# Side-chain replacements in a minibinder against a GST C-terminal domain-containing protein

The target, from Saccharomycetaceae: MSNGTLYVKDFPRAILARSLVKYYKIDVKVEDAETSETYKRDCPVGRIPAFVGPNDFILTEIAAINPFLVELISDEKVKKQLLGKDYKERALIAKWISLSNTDFFMTLADIFYMYINRYPYHQDIVDRGFEQLEKVSETYENRLKDHKYLVNDDITLADLLSVTQWAFAVQLCYGPEWRAKYPGIVRWVEAVVASPVLKDEYKDFKLCEKTFSPQKK

The 93-residue starting binder: GETLDELEEKFTELFDEIEEVLDDFDDDDALRRRRSRPSGSDMMEVMRLFFEAFAILRAADDDDDEAMKELRKIYNELQDILERLRRRRRRRR

The predicted pose of the binder on its target:
């Protein structure tokens, strides 16, 4: 019996969830949300990715969906490695995911929207935003300069989730000058996007050739 | 010649056109969730070029000939991408 349906679109936020299902052969159905009449009926909120299971179980948010999918993997060693081996590792996984998803990615998105006039542009807010991105970069580099991965000696969900957002940034705006400051992050991104779970999704991965260099007016 | 205000308007219109083509693949509110692509590298290049263009627009004066030259180059690159996206859109329909 299927455990439910994972609804995805062809864009980055859904990357890890569909990759986990494919790679680990997780017993859920995967449907394209754009062409699914079932999605429109079962998920009125319209969030992607989304999971719908028996007994009106509806789950959104990548920080929730991905751990839930990993719990469906039959290999207990894989499950413990990805979810965290004890309560401290689980806390660290949650921390790294939160830093990437909120402190880093939402800040980058807000800066982008201000630059393209979708939000009102305020130079002081942009400047604080770039300062925040720098602080999160320093936090990641401080770990990654001396360690291959975020939590322990192998890949966890902290790495798999975070990397989709950092890979976005190093392809978008973090050119050679940024990468020279943060070589640990760069090595980590290249290793994790090449991992068995993610390599198919990142076959066209290419580092940004020019650092975005904002200037005050 | 063309002013910075005129170029800014052209970039804004071009962004709206590219966004419309991209919205056939995804919800128009999904930018933060990363929209579905015709290709991931096309999406990255579009976003990078708009970042660069608007940064120049905000920093330059009308008499900065080098900035104006770079803005026109970026505009042409985005137009090439838009034409490529429109060809792929027609095939998917």
């Amino acid at each position: 019996m299927s455990n439910g349906t994972l609804y995805v679109k062809d864009f980055p936020r859904a990357i890890l969830a569909r990759s986990l299902v494919k790679y680990y052969k997780i017993d859920v159905k995967v449907e394209d949300a754009e062409t699914s009449e079932t999605y429109k009926r079962d998920c009125p909120v319209g969030r992607i990715p989304a999971f719908v299971g028996p007994n009106d179980f509806i789950l959104t948010e990548i920080a929730a969906i991905n751990p839930f999918l990993v719990e469906l993997i039959s290999d207990e060693k894989v499950k413990k490695q990805l979810l965290g081996k004890d309560y401290k590792e689980r806390a660290l996984i949650a921390k790294w995911i939160s830093l990437s998803n909120t402190d880093f990615f939402m800040t980058l998105a807000d800066i982008f929207y201000m630059y393209i006039n979708r939000y009102p542009y305020h130079q002081d807010i942009v400047d604080r935003g770039f300062e925040q991105l720098e602080k999160v970069s320093e936090t990641y580099e401080n770990r990654l300069k001396d360690h291959k991965y975020l939590v322990n000696d192998d890949i966890t969900l902290a790495d798999l989730l975070s990397v989709t957002q950092w890979a976005f940034a190093v392809q978008l705006c973090y050119g050679p000058e940024w990468r020279a400051k943060y070589p640990g992050i760069v090595r980590w991104v290249e290793a994790v996007v090449a991992s068995p779970v993610l390599k198919d999704e990142y076959k066209d991965f290419k580092l940004c050739e020019k650092t975005f260099s904002p200037q005050k007016k | 010649g063309e002013t910075l205000d005129e170029l800014e308007e052209k970039f804004t219109e071009l962004f709206d056109e590219i966004e419309e083509v991209l919205d056939d693949f995804d919800d128009d509110d999904a930018l933060r969730r990363r929209r579905s692509r015709p290709s991931g590298s096309d999406m990255m290049e579009v976003m990078r070029l708009f970042f660069e263009a608007f940064a120049i627009l905000r920093a330059a004066d009308d008499d900065d000939d080098e900035a104006m030259k770079e803005l026109r180059k970026i505009y042409n690159e985005l137009q090439d991408i838009l034409e490529r996206l429109r060809r792929r859109r027609r095939r998917r329909r």

The site centred on a largely hydrophobic target surface containing Phe112, Tyr115, Ile116, Phe168 and Leu172, with polar Asp10, Asn117 and Arg118 also in reach. The binder met it with its first two helices and the intervening loop, and served as the first working design. All structures and binding outcomes here were computed, not measured.

## Candidate 1

With Ser36Val and Arg58His, predicted affinity was lower. The binder shifted, and its loop lost a backbone hydrogen bond to target Asp10. On the second helix, His58 still reached target Tyr115, Asn117 and Tyr121, but lacked arginine's hydrogen bonds to the Met114 and Tyr115 backbone. Neither loss was tested alone.

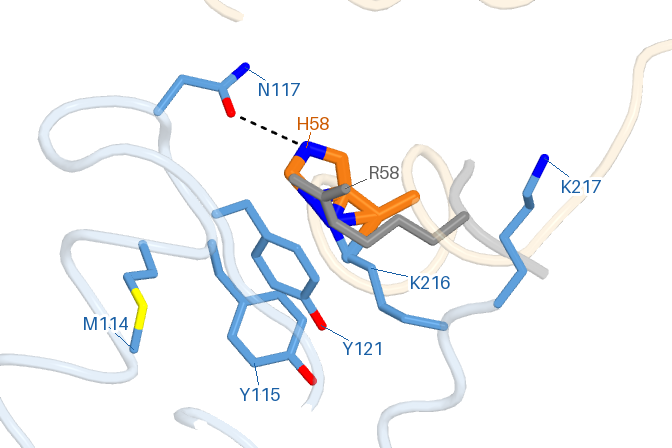
Arg58His near target Met114, Tyr115, Asn117 and Tyr121, with the old side chain gray, the new orange and target residues blue. In every panel, a dashed line is a polar contact in that particular model; the text counts only contacts that most of the models share.

## Candidate 2

Asp16Glu and Met44Gln reduced predicted binding. Despite keeping its charge, first-helix position 16 lost its salt bridge to target Arg118. Gln44, on the second helix, hydrogen-bonded to target Gln171 but abandoned Phe168 and Leu172, perhaps because an amide suits these nonpolar neighbours poorly.

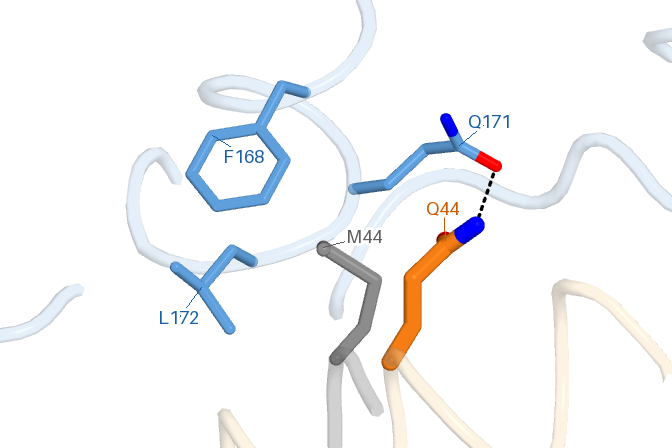
Met44Gln beside target Phe168, Gln171 and Leu172.

## Candidate 3

The predicted effect of Glu19Leu and Phe54His was negative. Uncharged leucine could not sustain the first helix's salt bridge from position 19 to target Arg118. His54 preserved the second helix's packing against target Tyr115 and Ile116 and added a hydrogen bond to the Tyr115 backbone, making the lost charge a plausible cause.

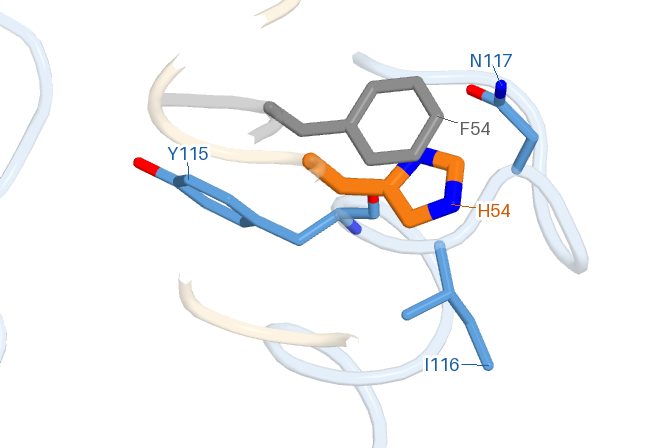
Phe54His beside target Tyr115, Ile116 and Asn117.

## Candidate 4

Glu19Arg, Met44Thr, Ala55Phe and Ala59Lys were together predicted to diminish binding. No reliable binding arrangement emerged. Arginine might have repelled target Arg118, while bulkier side chains might have crowded target Tyr115, Phe212 and Gln215, where the second-helix alanines had rested.

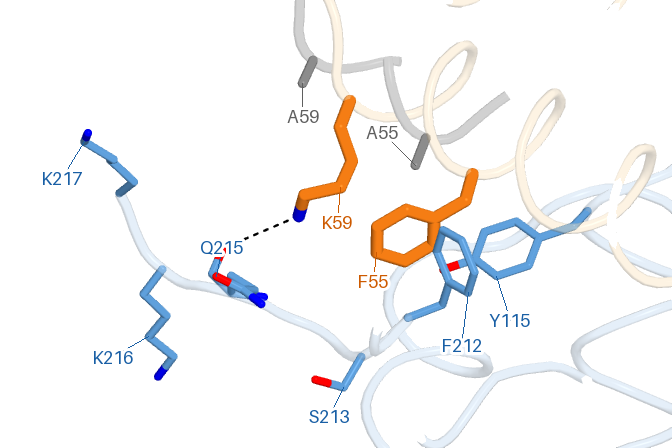
Ala55Phe and Ala59Lys near target Tyr115, Phe212 and Gln215.

## Candidate 5

Asp26Ser and Met47Phe left predicted binding essentially unchanged. Ser26 removed a like-charge encounter with target Glu34. On the second helix, Phe47 added target Phe11 to methionine's partners, Phe112 and Phe168. The contacts did not explain why neither apparent gain paid off, and the starting binder remained the working design.

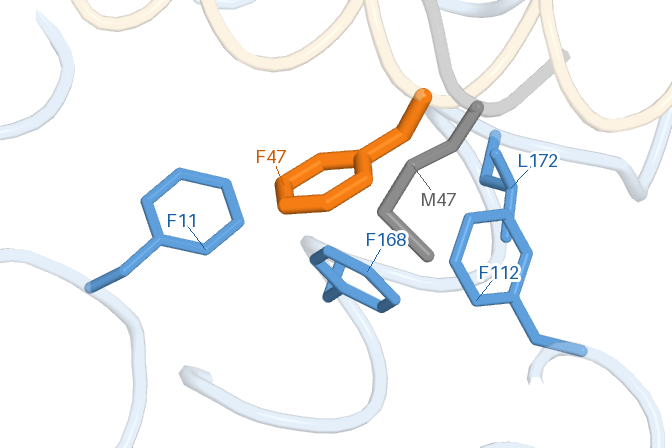
Met47Phe among target Phe11, Phe112 and Phe168.

## Candidate 6

Predicted affinity was higher with Met44Ile and Glu52Gln, and this became the working design. Ile44 maintained packing against target Phe168, Gln171 and Leu172. Gln52, also on the second helix, gave up a salt bridge to target Lys210, which was apparently dispensable. The binder shifted, but its contacts offered no clear reason for the gain.

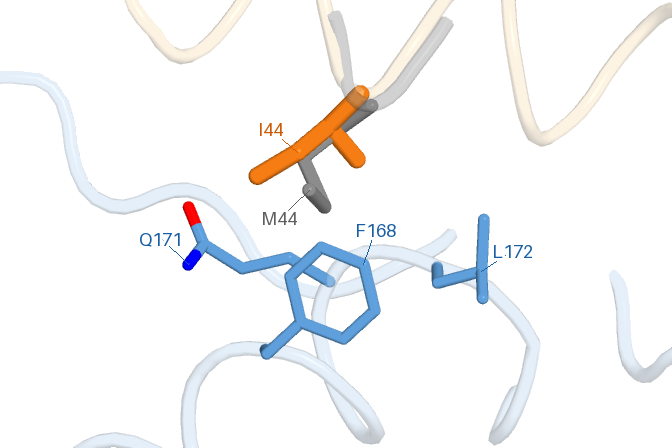
Met44Ile beside target Phe168, Gln171 and Leu172.

## Candidate 7

Met47Leu and Phe54Ile sharply reduced predicted binding. The original residues had lain against target Phe112 and Phe168, and Tyr115 and Ile116, respectively. Both replacements were hydrophobic, so their branched shapes may have mattered, but the complex was too uncertain to tell.

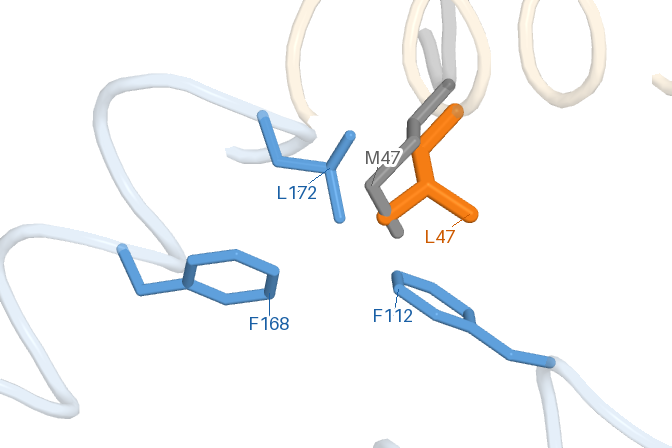
Met47Leu near target Phe112, Phe168 and Leu172.

## Candidate 8

For Phe15Ala and Met47Gln, the predicted effect was negative. Alanine lost the first-helix ring's contacts with target Ile116 and Arg118, and the salt bridges from binder Asp16 and Glu19 vanished as the binder moved. The ring may therefore have helped position those acids. Gln47 still touched target Phe112 and Phe168.

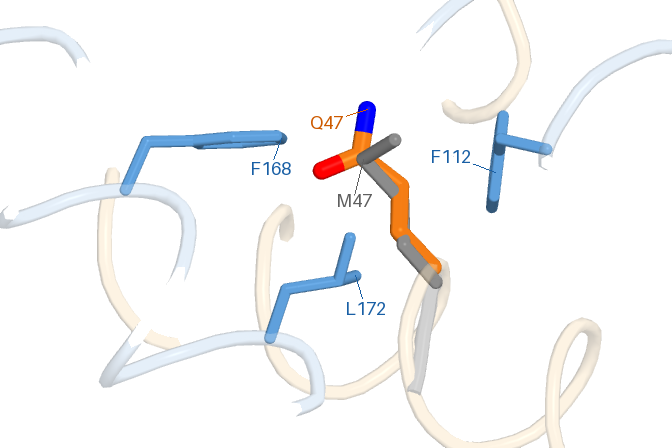
Met47Gln near target Phe112, Phe168 and Leu172.

## Candidate 9

Val46Ile with Met47Gln lowered predicted affinity. Neither residue at position 46 made steady target contact, so suspicion fell on glutamine, a polar group against target Phe112 and Phe168. Binder Ile44 also lost touch with target Leu172.

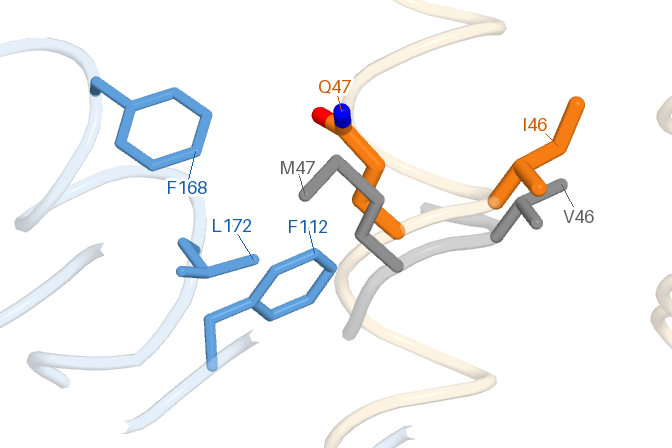
Met47Gln and Val46Ile, with target Phe112, Phe168 and Leu172.

## Candidate 10

Predicted binding fell steeply with Phe51Leu, Gln52Arg, Phe54Glu and Ala59Val, all on the second helix. No dependable complex was obtained. Phe51 had nestled among target Ile111, Phe112, Tyr115, Leu172, Cys173 and Phe212. Leucine may have underfilled that pocket, and Glu54 would have brought charge beside target Ile116.

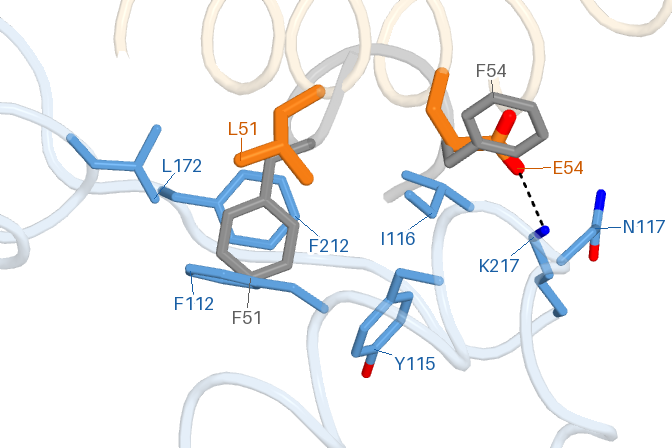
Phe51Leu and Phe54Glu near target Phe112, Tyr115, Ile116 and Phe212.

## Candidate 11

Phe15Gly, Arg48Lys, Gln52Val and Asp61Asn had a strongly negative predicted effect. The binder could not be placed with confidence. Positions 48 and 52 had only grazed the target, so likelier causes were removal of the Phe15 ring and of the charge pairing loop residue Asp61 with target Lys217.

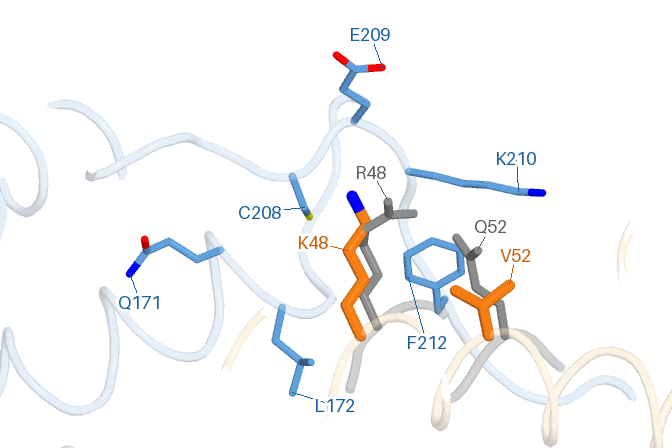
Arg48Lys and Gln52Val near target Gln171, Leu172, Lys210 and Phe212.

## Candidate 12

Glu8Gln, Phe51Met, Arg58Met and Ala60Gln were predicted to diminish binding greatly. The resulting arrangement was unreliable. The set removed the pocket-filling ring at 51 and altered both Glu8 and Arg58, which had hydrogen-bonded to target Asn117, so no single cause could be separated.

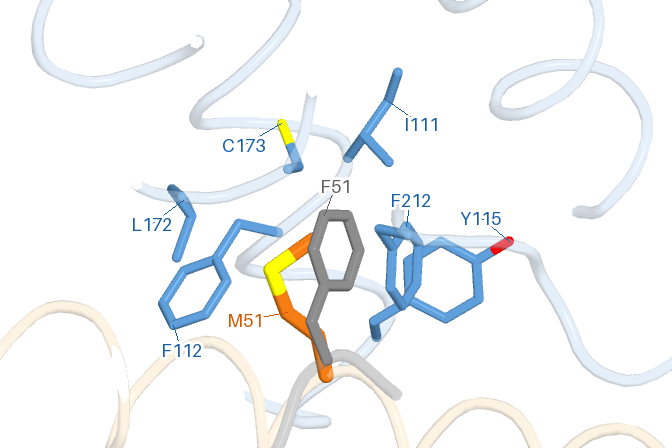
Phe51Met among target Ile111, Phe112, Tyr115, Leu172 and Phe212.

## Candidate 13

Phe15Arg and Phe54Tyr gave lower predicted affinity. Tyr54 kept the contacts with target Tyr115 and Ile116. Arg15 traded hydrophobic packing for a hydrogen bond to the target's Ile116 backbone, and binder Asp16 lost its salt bridge to target Arg118. This again suggested a role for the Phe15 ring.

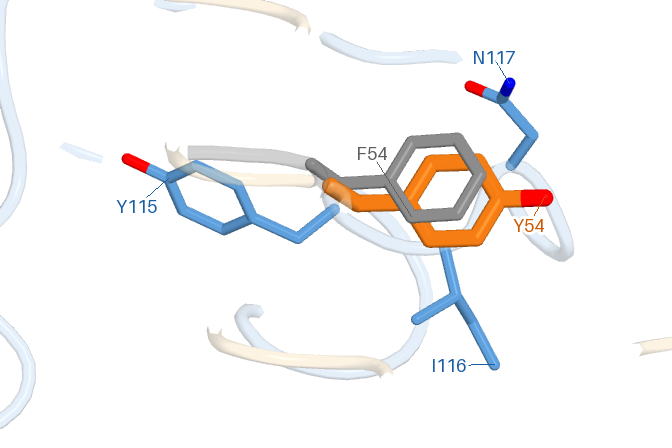
Phe54Tyr beside target Tyr115, Ile116 and Asn117.

## Candidate 14

With Phe54Gly and Arg58His, predicted binding was improved, and both were carried forward. Gly54 scarcely reached target Tyr115, while His58 lay against Tyr115 and Tyr121 without arginine's hydrogen bonds. As the binder resettled, its Phe50 gained contacts with target Phe112 and Ile116, and its Thr12 hydrogen-bonded to Asn117. Removing the ring may have allowed this fit. His58 had also appeared in candidate 1, so its value was uncertain.

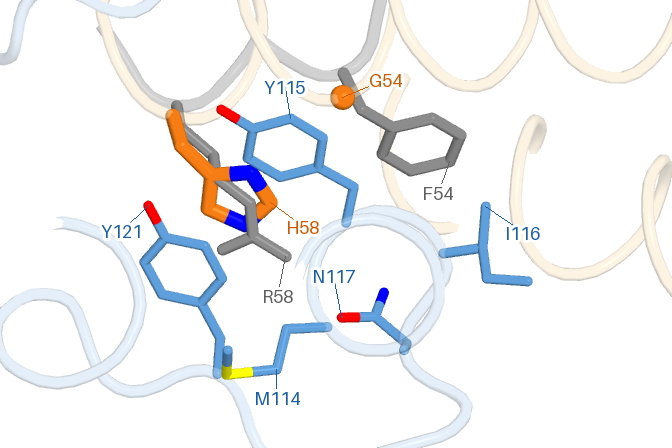
Arg58His and Phe54Gly near target Tyr115, Ile116, Asn117 and Tyr121.

## Candidate 15

Predicted affinity was much lower after Glu19Ile and Gly54Gln. No trustworthy placement was found. Isoleucine could not form glutamate's salt bridge with target Arg118, and glutamine may have obstructed the new fit beside target Tyr115.

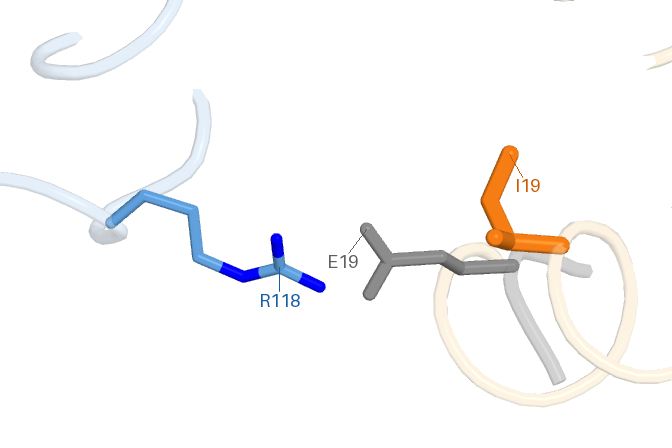
Glu19Ile, overlaid on the working design's pose, with target Arg118.

## Candidate 16

Asp27Thr, Arg37His, Ile44Met and Met47Phe were predicted to boost binding, giving a new working design. First-helix Thr27 settled against target Thr35. In the loop, His37 exchanged salt bridges with target Asp10, Asp32 and Glu34 for a hydrogen bond and packing with Asp10. Met44 recovered target Leu172, and Phe47 added Phe11. Binder Arg48 and His58 gained hydrogen bonds to the target backbone at Gln171 and Tyr115, respectively. Broader packing may have helped, although Phe47 had brought no net gain in candidate 5.

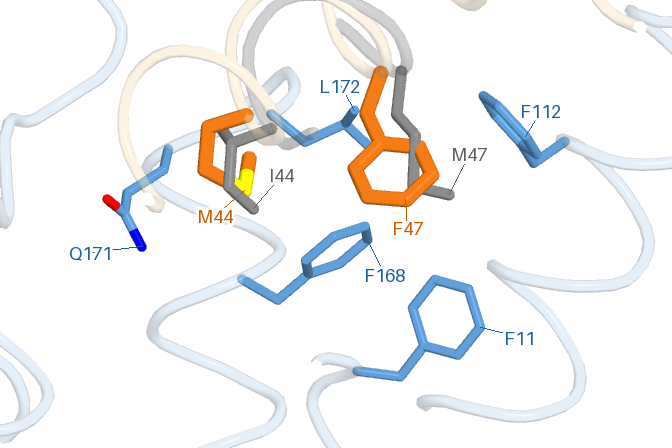
Met47Phe and Ile44Met among target Phe11, Phe112, Phe168, Gln171 and Leu172.

## Candidate 17

Glu19Arg, Leu31Tyr, Ser39Tyr and His58Gln greatly reduced predicted binding. Arg19 put a positive charge beside target Arg118, turning attraction into likely repulsion. Gln58 retained target Tyr121 but lost Tyr115 and Asn117. Tyr31 found no steady partner, and loop residue Tyr39's new contact with target Asp10 evidently did not compensate.

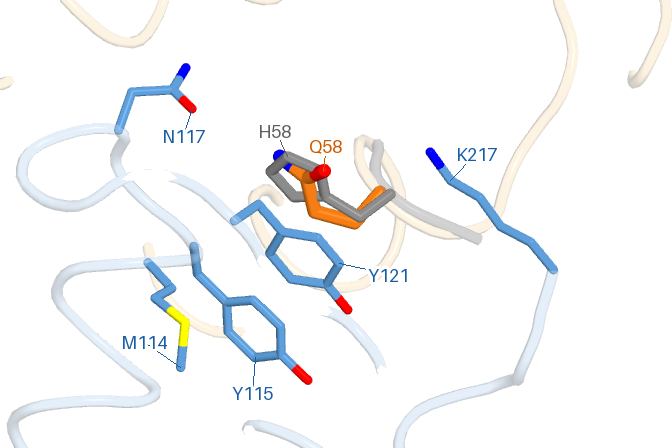
His58Gln near target Tyr115, Asn117 and Tyr121.

## The final design and the target's preferences

Candidate 16 was the best overall, with a confidently modelled interface and predicted binding far above the start. It retained Asp27Thr, Arg37His, Met47Phe, Glu52Gln, Phe54Gly and Arg58His.

Final sequence: GETLDELEEKFTELFDEIEEVLDDFDTDDALRRRRSHPSGSDMMEVFRLFFQAGAILHAADDDDDEAMKELRKIYNELQDILERLRRRRRRRR

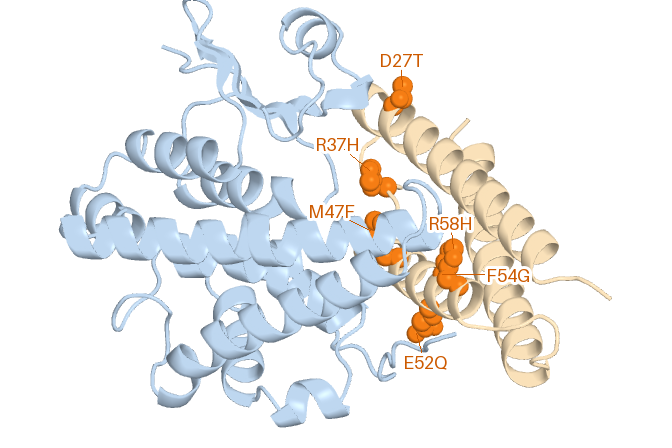
The final complex, with the target pale blue, the binder pale orange and side chains differing from the start as orange spheres.

The predictions favored a hydrophobic face on the binder's second helix: Phe51 in the pocket lined by target Ile111, Phe112, Tyr115 and Phe212, methionine or isoleucine at 44 against Phe168, and phenylalanine or methionine at 47 against Phe112. Small residues at 54, 55 and 59 accompanied the best fit, with binder Phe50 on target Ile116 and His58 beside Tyr115 and Tyr121. On the first helix, they favored Phe15 against target Ile116, with acidic Asp16 and Glu19 paired to Arg118.

Since replacements always came in groups, these preferences remained inferences. The predictions argued against removing the rings at 15 or 51, placing glutamine at 44 or 47, and making position 19 nonpolar or positive.